# Tuning a Nanobody Against an SRPBCC Domain-Containing Protein

The target is an SRPBCC domain-containing protein from Roseobacteraceae, and the binder is a nanobody.

Target sequence: MTKPDFAMKIYIRCTQDALWDALSDPDSMAAYHFMCNSVQGEAVEGGTLTWLLPDGNPLLTQRPTSVVPKTRIEATFEPHFFGPDAPASRMAFLIEPQGDMCKLTIEHYDLAKGQDGVAEGWARMASSLKSWLETGTAMKSSM

Starting binder sequence, the first parent sequence: EVQLVESGGGVVQPGGSLRLSCVASRIISPYAIMAWYRQTPGNQRDWLATIISKIFIGYADSVKGRFTVSRDNAKNTVYLQMNSLRPEDTALYYCRDNSKGYWGQGTLVTVSS

Co-folded model of the target and the binder:
């Protein structure tokens, strides 16, 4: 078992189904992401997810490699913001229900030198996701 | 087609500062992914910093804390403030529109005593 280069855990007062839908449905992703307003594709093994900025330019491409419904998603992480030659990395979401809350673990693997900035992106995404699931209001960045 | 023109390079002593500018020939989207790179002879271009709008800013470890990227959308300009320069920062510096794939022509920074 390899150790992730980055990991964080958050707790969200929501059902397991709600968190799963938020992490697997492109329309939900677009609703809560702090910068992107559209996500194309499907969160299925062998599929592709492309996160789009408001002007239509891609920010991030993910390719799910393992999907265990309600529980776990693993995907490649191909950020366009590091340029076309930047190495891809890998990430995982893990959902663990705990009473009236869910624990979400985010893990990131194979980060190349100079890509440690993904941690800030994850923190912003997670904060907006939690706000959206608990209050209905995302924490969108102002442009 | 957008042309990107870098300026502000020059010769500076170690510990010194320089501010690079990258001016676009047309208005670029505030959501354009703008980035700075540098290249030493015989090597690939190394990513340094990325800015999307004024909200997302990321840095390579080698420059974090010393370099600051910013943008002025009214002037179609992206800046790289470089402080505490070291001899190993000597390179040709490029800006890039990572959304569209356009490169600037580069501006030379030489850090020497």
């Amino acid at each position: 078992m390899t150790k992730p280069d980055f990991a964080m855990k958050i707790y969200i007062r929501c059902t397991q189904d709600a968190l799963w839908d938020a992490l697997s449905d492109p329309d939900s992703m677009a609703a809560y992401h702090f910068m992107c307003n559209s996500v194309q594709g499907e969160a299925v093994e062998g599929g592709t997810l492309t996160w789009l900025l408001p002007d239509g330019n891609p920010l991030l491409t993910q390719r799910p490699t393992s999907v265990v419904p309600k529980t776990r998603i693993e995907a490649t992480f191909e950020p366009h913001f590091f340029g076309p030659d930047a190495p891809a990395s890998r990430m995982a979401f893990l959902i663990e229900p705990q009473g009236d809350m869910c624990k979400l673990t985010i893990e990131h693997y194979d980060l190349a030198k100079g890509q440690d900035g993904v941690a800030e992106g994850w923190a912003r995404m997670a904060s907006s996701l939690k706000s959206w699931l608990e209050t209905g209001t995302a924490m969108k960045s102002s442009m | 087609e957008v042309q990107l023109v870098e300026s502000g390079g020059g010769v500076v002593q170690p510990g010194g500062s320089l501010r690079l500018s990258c001016v676009a020939s047309r208005i670029i989207s505030p959501y354009a992914i703008m980035a700075w790179y540098r290249q030493t002879p015989g090597n690939q271009r190394d990513w340094l910093a990325t800015i999307i709008s004024k909200i997302f800013i990321g840095y390579a470890d080698s420059v974090k804390g010393r370099f600051t990227v910013s943008r002025d959308n009214a002037k179609n300009t992206v800046y790289l403030q470089m402080n505490s320069l070291r001899p190993e920062d000597t390179a040709l510096y490029y800006c890039r529109d990572n959304s569209k794939g356009y490169w600037g022509q580069g501006t030379l920074v030489t850090v020497s005593s």

Residues are numbered sequentially along each chain. All structures here are computed models, and every effect on binding is a prediction, not a measurement.

## Tyr31→Gln + Ile33→Leu + Ser53→Arg

Tyr31 and Ile33 sit in the binder's CDR1, and Ser53 in CDR2. In the parent sequence, Tyr31 rests against target Pro54, Asp55 and Met143, Ile33 against target Leu53, Leu59 and Phe81, and Ser53 only grazes Met143.

Scoring Tyr31→Gln + Ile33→Leu + Ser53→Arg suggests much poorer binding to the target. The parent sequence stands. The model gives no reliable placement for the new side chains, so their contacts cannot be read. Losing the aromatic ring at 31 may contribute, but three changes arrive together.

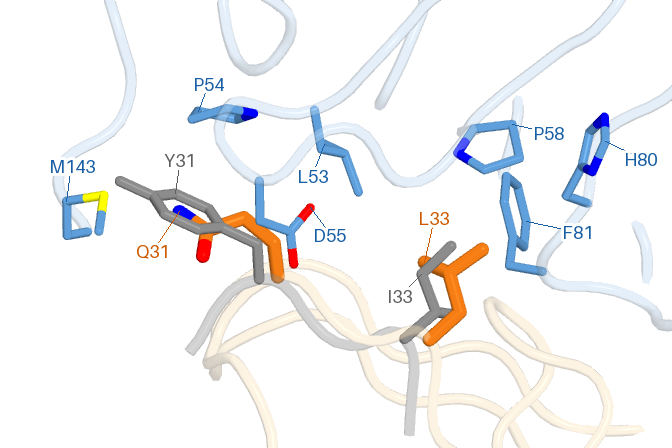
Close-up of Tyr31→Gln and Ile33→Leu near target Leu53, Pro54, Asp55 and Phe81, with old side chains gray, new ones orange and the target's residues blue. In every panel, a dashed line is a polar contact in that particular model; the text goes by what most predictions agree on, which may be fewer bonds.

## Tyr31→Phe + Ser99→Asn + Lys100→Asn

The same Tyr31 changes again, now with two CDR3 residues: Ser99, which packs against target Asn57, and Lys100, which only grazes it.

As a variant of the parent sequence, this one is predicted to be about as effective a binder of the target, so the parent is kept. Phe31 touches target Leu53, Pro54 and Met143, Asn99 still packs against Asn57, and Asn100 has no lasting contact. Binder Tyr37 loses its hydrogen bond to the backbone of target Phe82. Phenylalanine keeps the aromatic ring, which probably helps preserve the packing at 31.

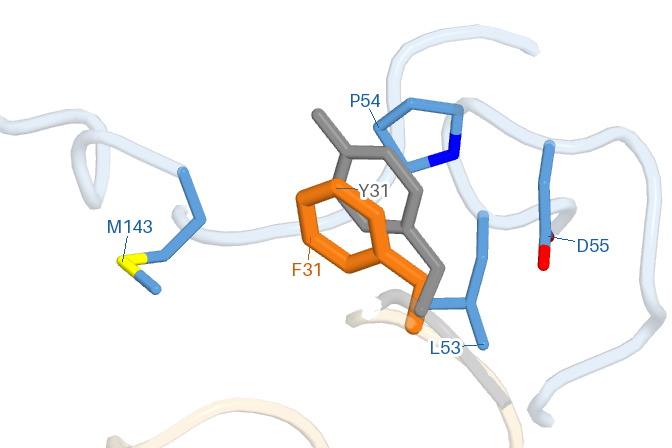
Close-up of Tyr31→Phe near target Leu53, Pro54, Asp55 and Met143.

## Tyr31→Asn + Ile33→Met + Ile52→Ser

This variant alters CDR1 at 31 and 33, along with Ile52 in CDR2. Ile52 packs against target Met35 and Leu53, while Tyr31 and Ile33 hold the contacts described above.

If these three changes were made, binding to the target would probably be severely compromised, and the parent sequence remains. Again the new side chains cannot be placed with confidence. Two of the changes replace an aromatic or greasy side chain with a small polar one, a plausible cost on this largely nonpolar patch, though the model does not separate their effects.

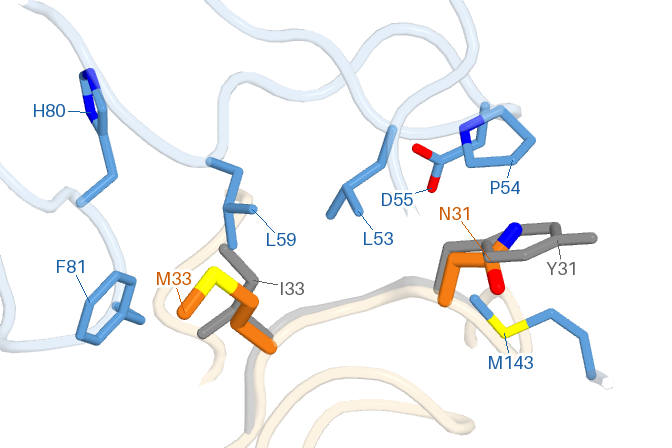
Close-up of Tyr31→Asn and Ile33→Met, with the variant laid onto the earlier design's pose, near target Leu53, Pro54, Phe81 and Met143.

## Asn98→Ser

Asn98, in CDR3, makes only light contact with target His80, Phe81, Phe82 and Gly83.

Annotation for Asn98→Ser: predicted to be roughly affinity-neutral. The parent sequence carries on. Ser98 keeps no lasting contact, and binder Ile55 loses its backbone hydrogen bond to Arg124 and its packing on Met143. The small effect at 98 may simply reflect how little the asparagine was touching.

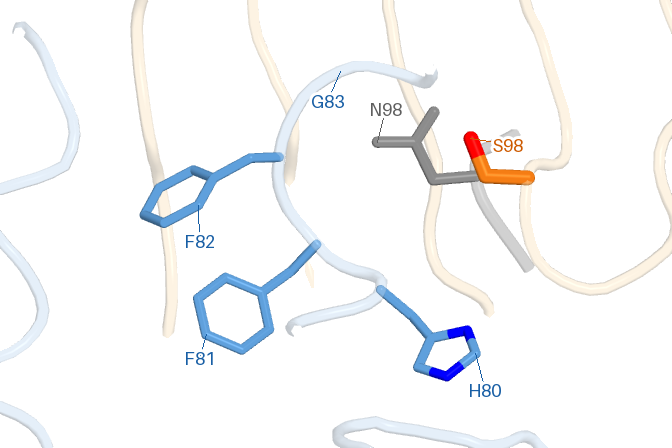
Close-up of Asn98→Ser near target His80, Phe81, Phe82 and Gly83.

## Ser53→Phe + Phe56→Leu + Lys100→Ser

Two of these changes are in CDR2: Ser53, which grazes target Met143, and Phe56, which packs on Met35. The third, Lys100 in CDR3, brushes Asn57.

In this model, the variant appears to leave the binder about as good at binding the target as before, and the parent is unchanged. Phe53 now packs on Met35 and Met143, Leu56 merely grazes Glu120, and Ser100 touches nothing steadily. The hydrophobic contact gained at 53 may offset what is lost at 56.

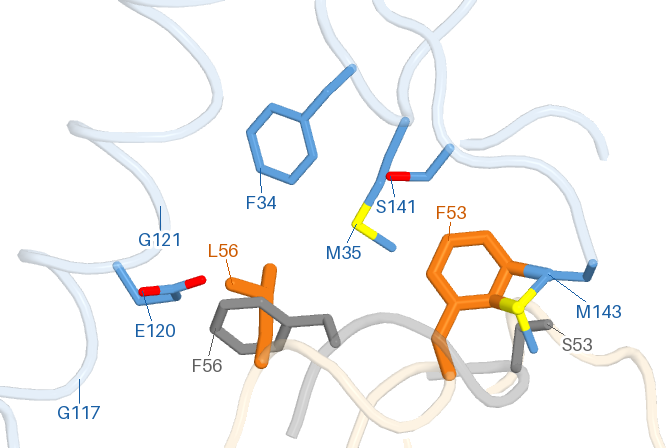
Close-up of Ser53→Phe and Phe56→Leu near target Met35, Glu120 and Met143.

## Ile55→Tyr

Ile55, in CDR2, packs against target Ser141, Ser142 and Met143, and its backbone hydrogen-bonds to Arg124.

Binding is evaluated in the model for Ile55→Tyr, which is predicted to help. This variant becomes the parent sequence. Tyr55 keeps the backbone bond to Arg124 but not the packing on the three neighbors. Elsewhere, binder Ile33 gains contact with His80, Ile52 with Phe81, and Phe56 with Arg124. The benefit may come from this resettling, since the contacts at 55 itself do not explain it.

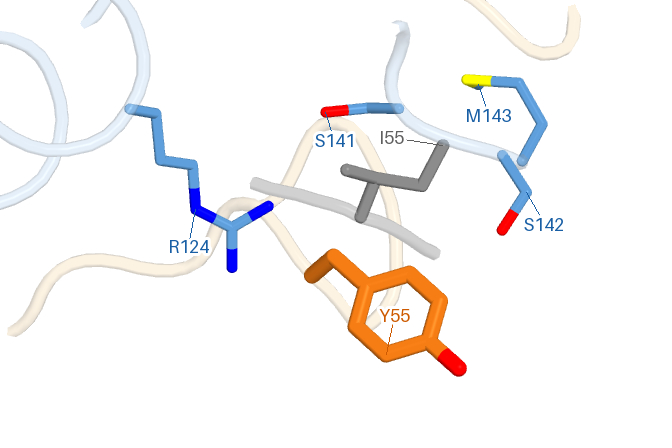
Close-up of Ile55→Tyr near target Arg124, Ser141, Ser142 and Met143.

## Ile33→Ser + Asn98→Asp + Ser99→Asn

In the new parent, Ile33 in CDR1 packs on target Leu53, His80 and Phe81. In CDR3, Asn98 hydrogen-bonds to the backbone of Phe81 and packs on Gly83, while Ser99 packs on Asn57.

Scoring this variant suggests better binding to the target, and it becomes the parent sequence. The whole pose shifts. Ser33 only grazes His80 and Asp98 has no steady contact, but Asn99 both packs on and hydrogen-bonds to Asn57. Binder Tyr31 also reaches Met35, and Trp47 reaches Gly83 and Pro84. The polar match between the two asparagines probably helps, though no single change can claim the gain.

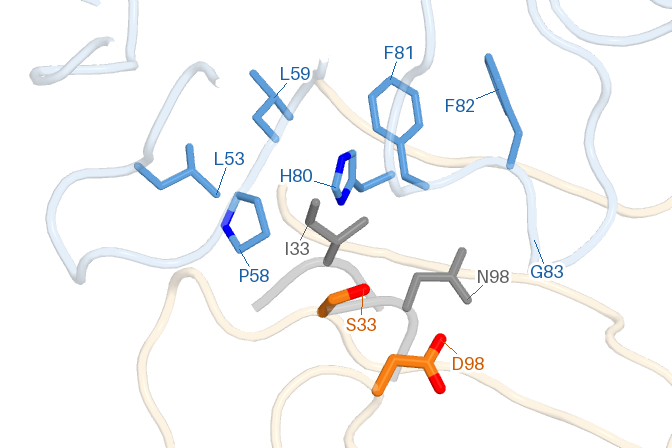
Close-up of Ile33→Ser and Asn98→Asp near target Leu53, His80, Phe81 and Gly83.

## Tyr55→Ile + Phe56→Leu + Asn99→Asp

In the shifted pose, CDR2 residue Tyr55 packs on target Met35, Arg124 and Ser141. Its neighbor Phe56 now lies against Phe34, Met35, Leu59 and Phe81. Asn99, in CDR3, bonds to Asn57.

As a variant of the parent sequence, this is predicted to be a far weaker binder of the target, and the parent is retained. Ile55 keeps only Arg124, and Leu56 keeps Met35 and Leu59, while Asp99 preserves the Asn57 contacts. Binder Gly58 loses its backbone-to-backbone hydrogen bond with Phe81. Leucine's lack of an aromatic ring may matter here, but the changes are not separated.

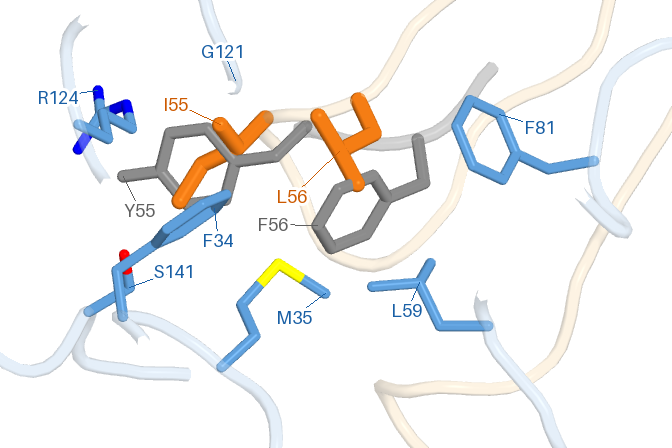
Close-up of Tyr55→Ile and Phe56→Leu near target Phe34, Met35, Phe81 and Arg124.

## Phe56→Met

Here Phe56 changes alone, from its place against target Phe34, Met35, Leu59 and Phe81.

If Phe56→Met were made, binding to the target would probably be compromised, so the parent sequence stays. Met56 touches the same four residues, but binder Tyr55 loses Met35 and Ser141, and Lys64 loses its hydrogen bond to the backbone of Gly114. Methionine is greasy but not aromatic, which may make it a poorer partner for this cluster.

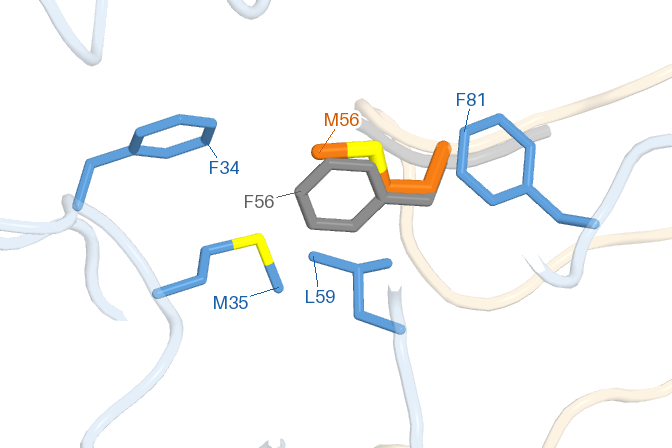
Close-up of Phe56→Met near target Phe34, Met35, Leu59 and Phe81.

## Tyr55→Ile

This single change restores the original isoleucine at 55, where the tyrosine packs on target Met35, Arg124 and Ser141.

Annotation for Tyr55→Ile: predicted to be affinity-enhancing. It becomes the parent sequence. Ile55 holds Met35 and Arg124 and gives up Ser141, while binder Ile52 gains Leu59 and His80. The preference at 55 has reversed since the pose shifted, so it seems to depend on the surroundings. The extra hydrophobic contact at 52 may account for part of the gain.

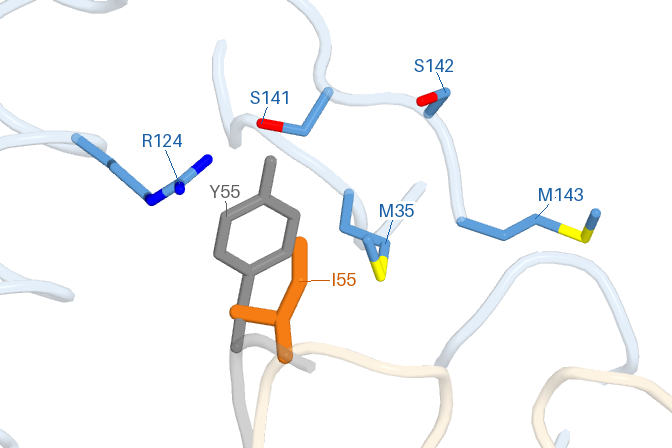
Close-up of Tyr55→Ile near target Met35, Arg124 and Ser141.

## Ser33→Lys + Ile57→Phe + Asn99→Glu

Ser33 in CDR1 grazes target His80, Ile57 in CDR2 grazes Phe81 and Phe82, and Asn99 in CDR3 packs on and hydrogen-bonds to Asn57.

In this model, the variant appears to leave the binder much worse at binding the target, and the parent is kept. Lys33 gains a hydrogen bond to the backbone of His80, and Phe57 still only grazes its neighbors. Glu99 packs on Asn57 and Pro58 without the hydrogen bond, and binder Ile52 loses Leu59 and His80. Those losses plausibly outweigh the new bond, though the changes remain entangled.

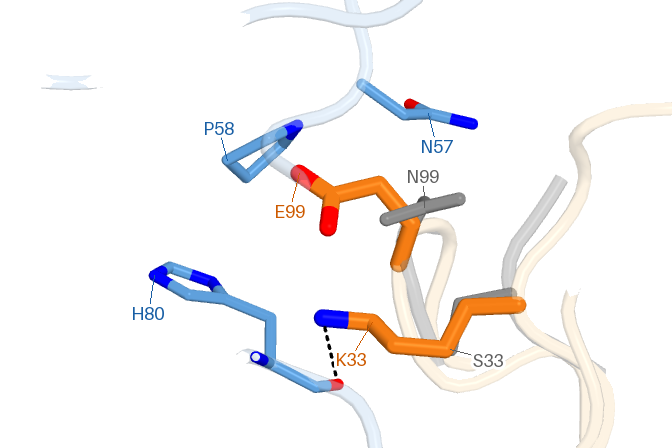
Close-up of Ser33→Lys and Asn99→Glu near target Asn57, Pro58 and His80.

## Ile55→Arg

Ile55, in CDR2, packs on target Met35 and Arg124.

Binding is evaluated in the model for Ile55→Arg, which is predicted to hurt, leaving the parent sequence in place. Arg55 still packs on Met35 but sits close to Arg124. Two positive charges repel, which is the likely problem; the uncharged isoleucine and tyrosine both avoid it.

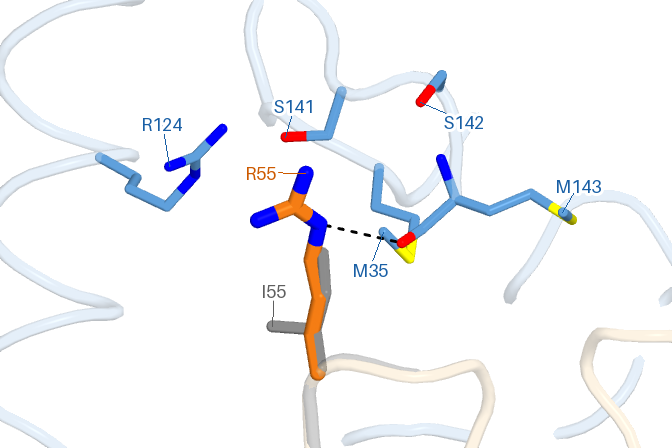
Close-up of Ile55→Arg near target Met35, Arg124 and Ser141.

## Phe56→Met in the Ile55 parent

The earlier methionine change returns, now with isoleucine beside it at 55. Phe56 still packs on target Phe34, Met35, Leu59 and Phe81.

Scoring Phe56→Met suggests much poorer binding to the target, and the parent sequence holds. This time Met56 loses Phe34, and binder Ile52 loses His80. As before, the missing aromatic ring is a reasonable suspect.

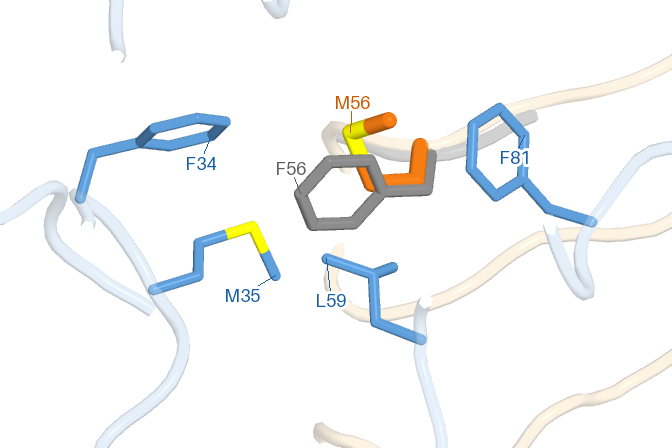
Close-up of Phe56→Met, in the parent with Ile55, near target Phe34, Met35, Leu59 and Phe81.

## Tyr31→Arg + Ser33→Asn + Phe56→Tyr

In CDR1, Tyr31 now packs on target Met35, Leu53, Pro54, Asp55 and Met143, and Ser33 grazes His80. Phe56, in CDR2, keeps its four-residue cluster.

As a variant of the parent sequence, this one is predicted to be a far weaker binder of the target, so the parent remains. No trustworthy position emerges for the new side chains. Arginine brings charge to a mostly nonpolar pocket and tyrosine adds a polar group at 56; either could hurt, but the model cannot say which does.

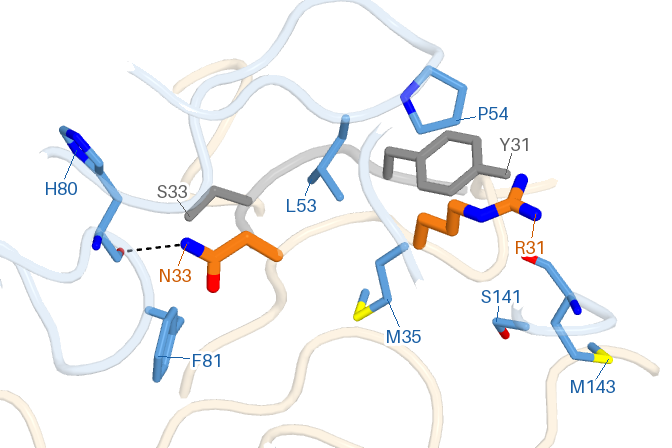
Close-up of Tyr31→Arg and Ser33→Asn near target Met35, Leu53, Pro54 and His80.

## Ser29→His

Ser29, in CDR1, packs on target Asp55 and hydrogen-bonds to it.

If Ser29→His were made, binding to the target would probably be severely compromised, and the parent sequence is unchanged. His29 still packs on Asp55 but without the hydrogen bond, and binder Ile52 loses Leu59 and His80. The larger side chain may fit less well than the small, polar serine.

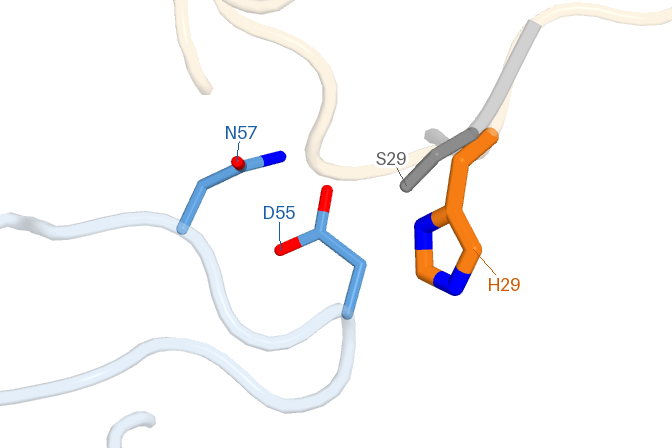
Close-up of Ser29→His near target Asp55 and Asn57.

## Gly58→Trp

Gly58, in CDR2, pairs with target Phe81 through a backbone-to-backbone hydrogen bond.

Annotation for Gly58→Trp: predicted to be strongly affinity-reducing. The parent stays. Trp58 packs on Phe81, Phe82 and Gly117 and hydrogen-bonds to the backbone of Gly117, yet the Gly58 backbone bond disappears. Binder Trp47 loses Pro84, and Ile52 loses Leu59 and His80. So large a side chain probably displaces more than it adds.

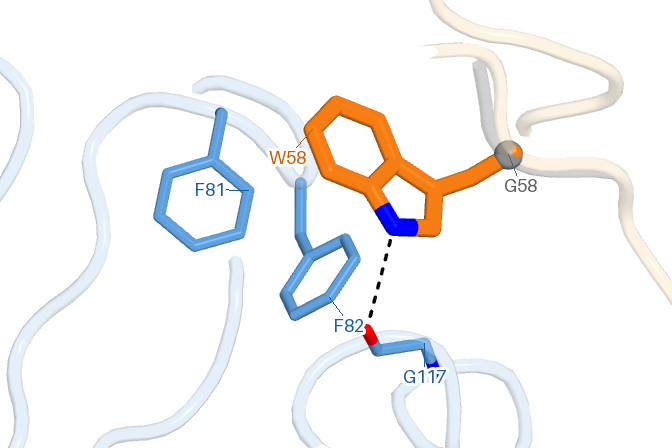
Close-up of Gly58→Trp, with the old binder laid onto the new pose, near target Phe81, Phe82 and Gly117.

## Tyr31→Thr + Ser33→Asn + Ser53→Gly

Tyr31 and Ser33 in CDR1 have the contacts just described, while Ser53 in CDR2 packs on target Met35.

In this model, the variant appears to leave the binder worse at binding the target, and the parent sequence is kept. Thr31 packs on Leu53 and Met143 and hydrogen-bonds to Asp55, but loses Met35 and Pro54. Asn33 hydrogen-bonds to the backbone of His80, and Gly53 has no steady contact. The smaller, nonaromatic Thr31 may cover too little surface, though three changes share the result.

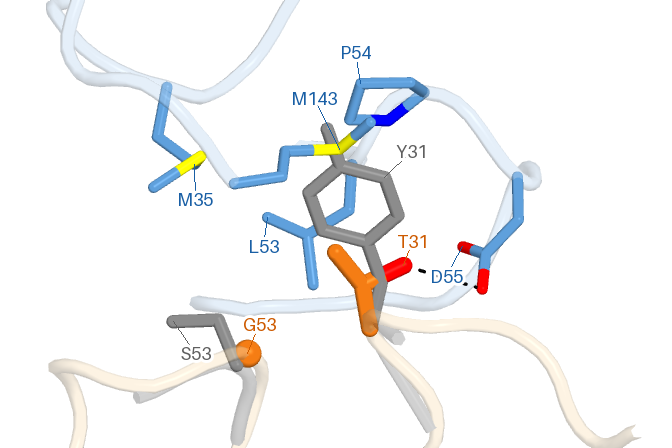
Close-up of Tyr31→Thr and Ser53→Gly near target Met35, Leu53, Pro54 and Met143.

## The best design

The overall best is the parent sequence reached with Tyr55→Ile. Compared with the starting binder, it carries Ile33→Ser, Asn98→Asp and Ser99→Asn, and it is predicted to bind far better.

Final binder sequence: EVQLVESGGGVVQPGGSLRLSCVASRIISPYASMAWYRQTPGNQRDWLATIISKIFIGYADSVKGRFTVSRDNAKNTVYLQMNSLRPEDTALYYCRDDNKGYWGQGTLVTVSS

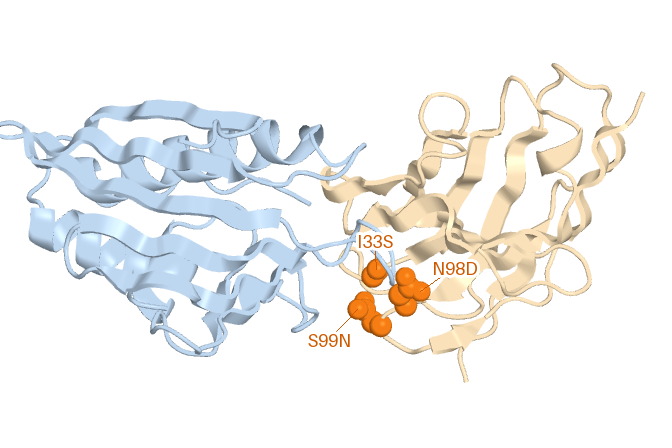
The whole final complex, with the target pale blue, the binder pale orange and the side chains that differ from the start shown as orange spheres.

## What this target wants from a binder

The predictions favor an aromatic, mostly greasy surface against target Phe34, Met35, Leu53, Leu59 and Phe81. At binder position 56, phenylalanine is the clearest need: in the shifted pose, methionine alone is predicted to hurt twice. Leucine was tolerated within a combination before that shift, so the demand depends on the pose. At 31, an aromatic side chain looks safest. Phenylalanine roughly held its ground, while variants with glutamine, asparagine, arginine or threonine all fared worse, always alongside other changes. Ile52 repeatedly gains or loses contacts as predictions rise or fall, which suggests keeping it greasy.

Position 55 favors an uncharged side chain. Tyrosine or isoleucine can be better depending on the pose, but arginine is disfavored beside target Arg124. Position 29 favors a small polar residue that can bond to target Asp55, and position 58 favors glycine, which leaves room for the backbone bond to Phe81.

In CDR3, asparagine at 99 suits target Asn57, although its benefit was never isolated. Serine at 33 belongs to the best design, but its own share is equally uncertain, and position 98 seems to bear little load. Lys64, never varied here, is modelled in a salt bridge with target Asp116, a good reason to leave it alone.

What to avoid, then, is positive charge near Arg124, bulk at 29 or 58, and the loss of the aromatic ring at 56. New contacts alone are a poor guide: Gly58→Trp gains several and is still predicted to bind far less well.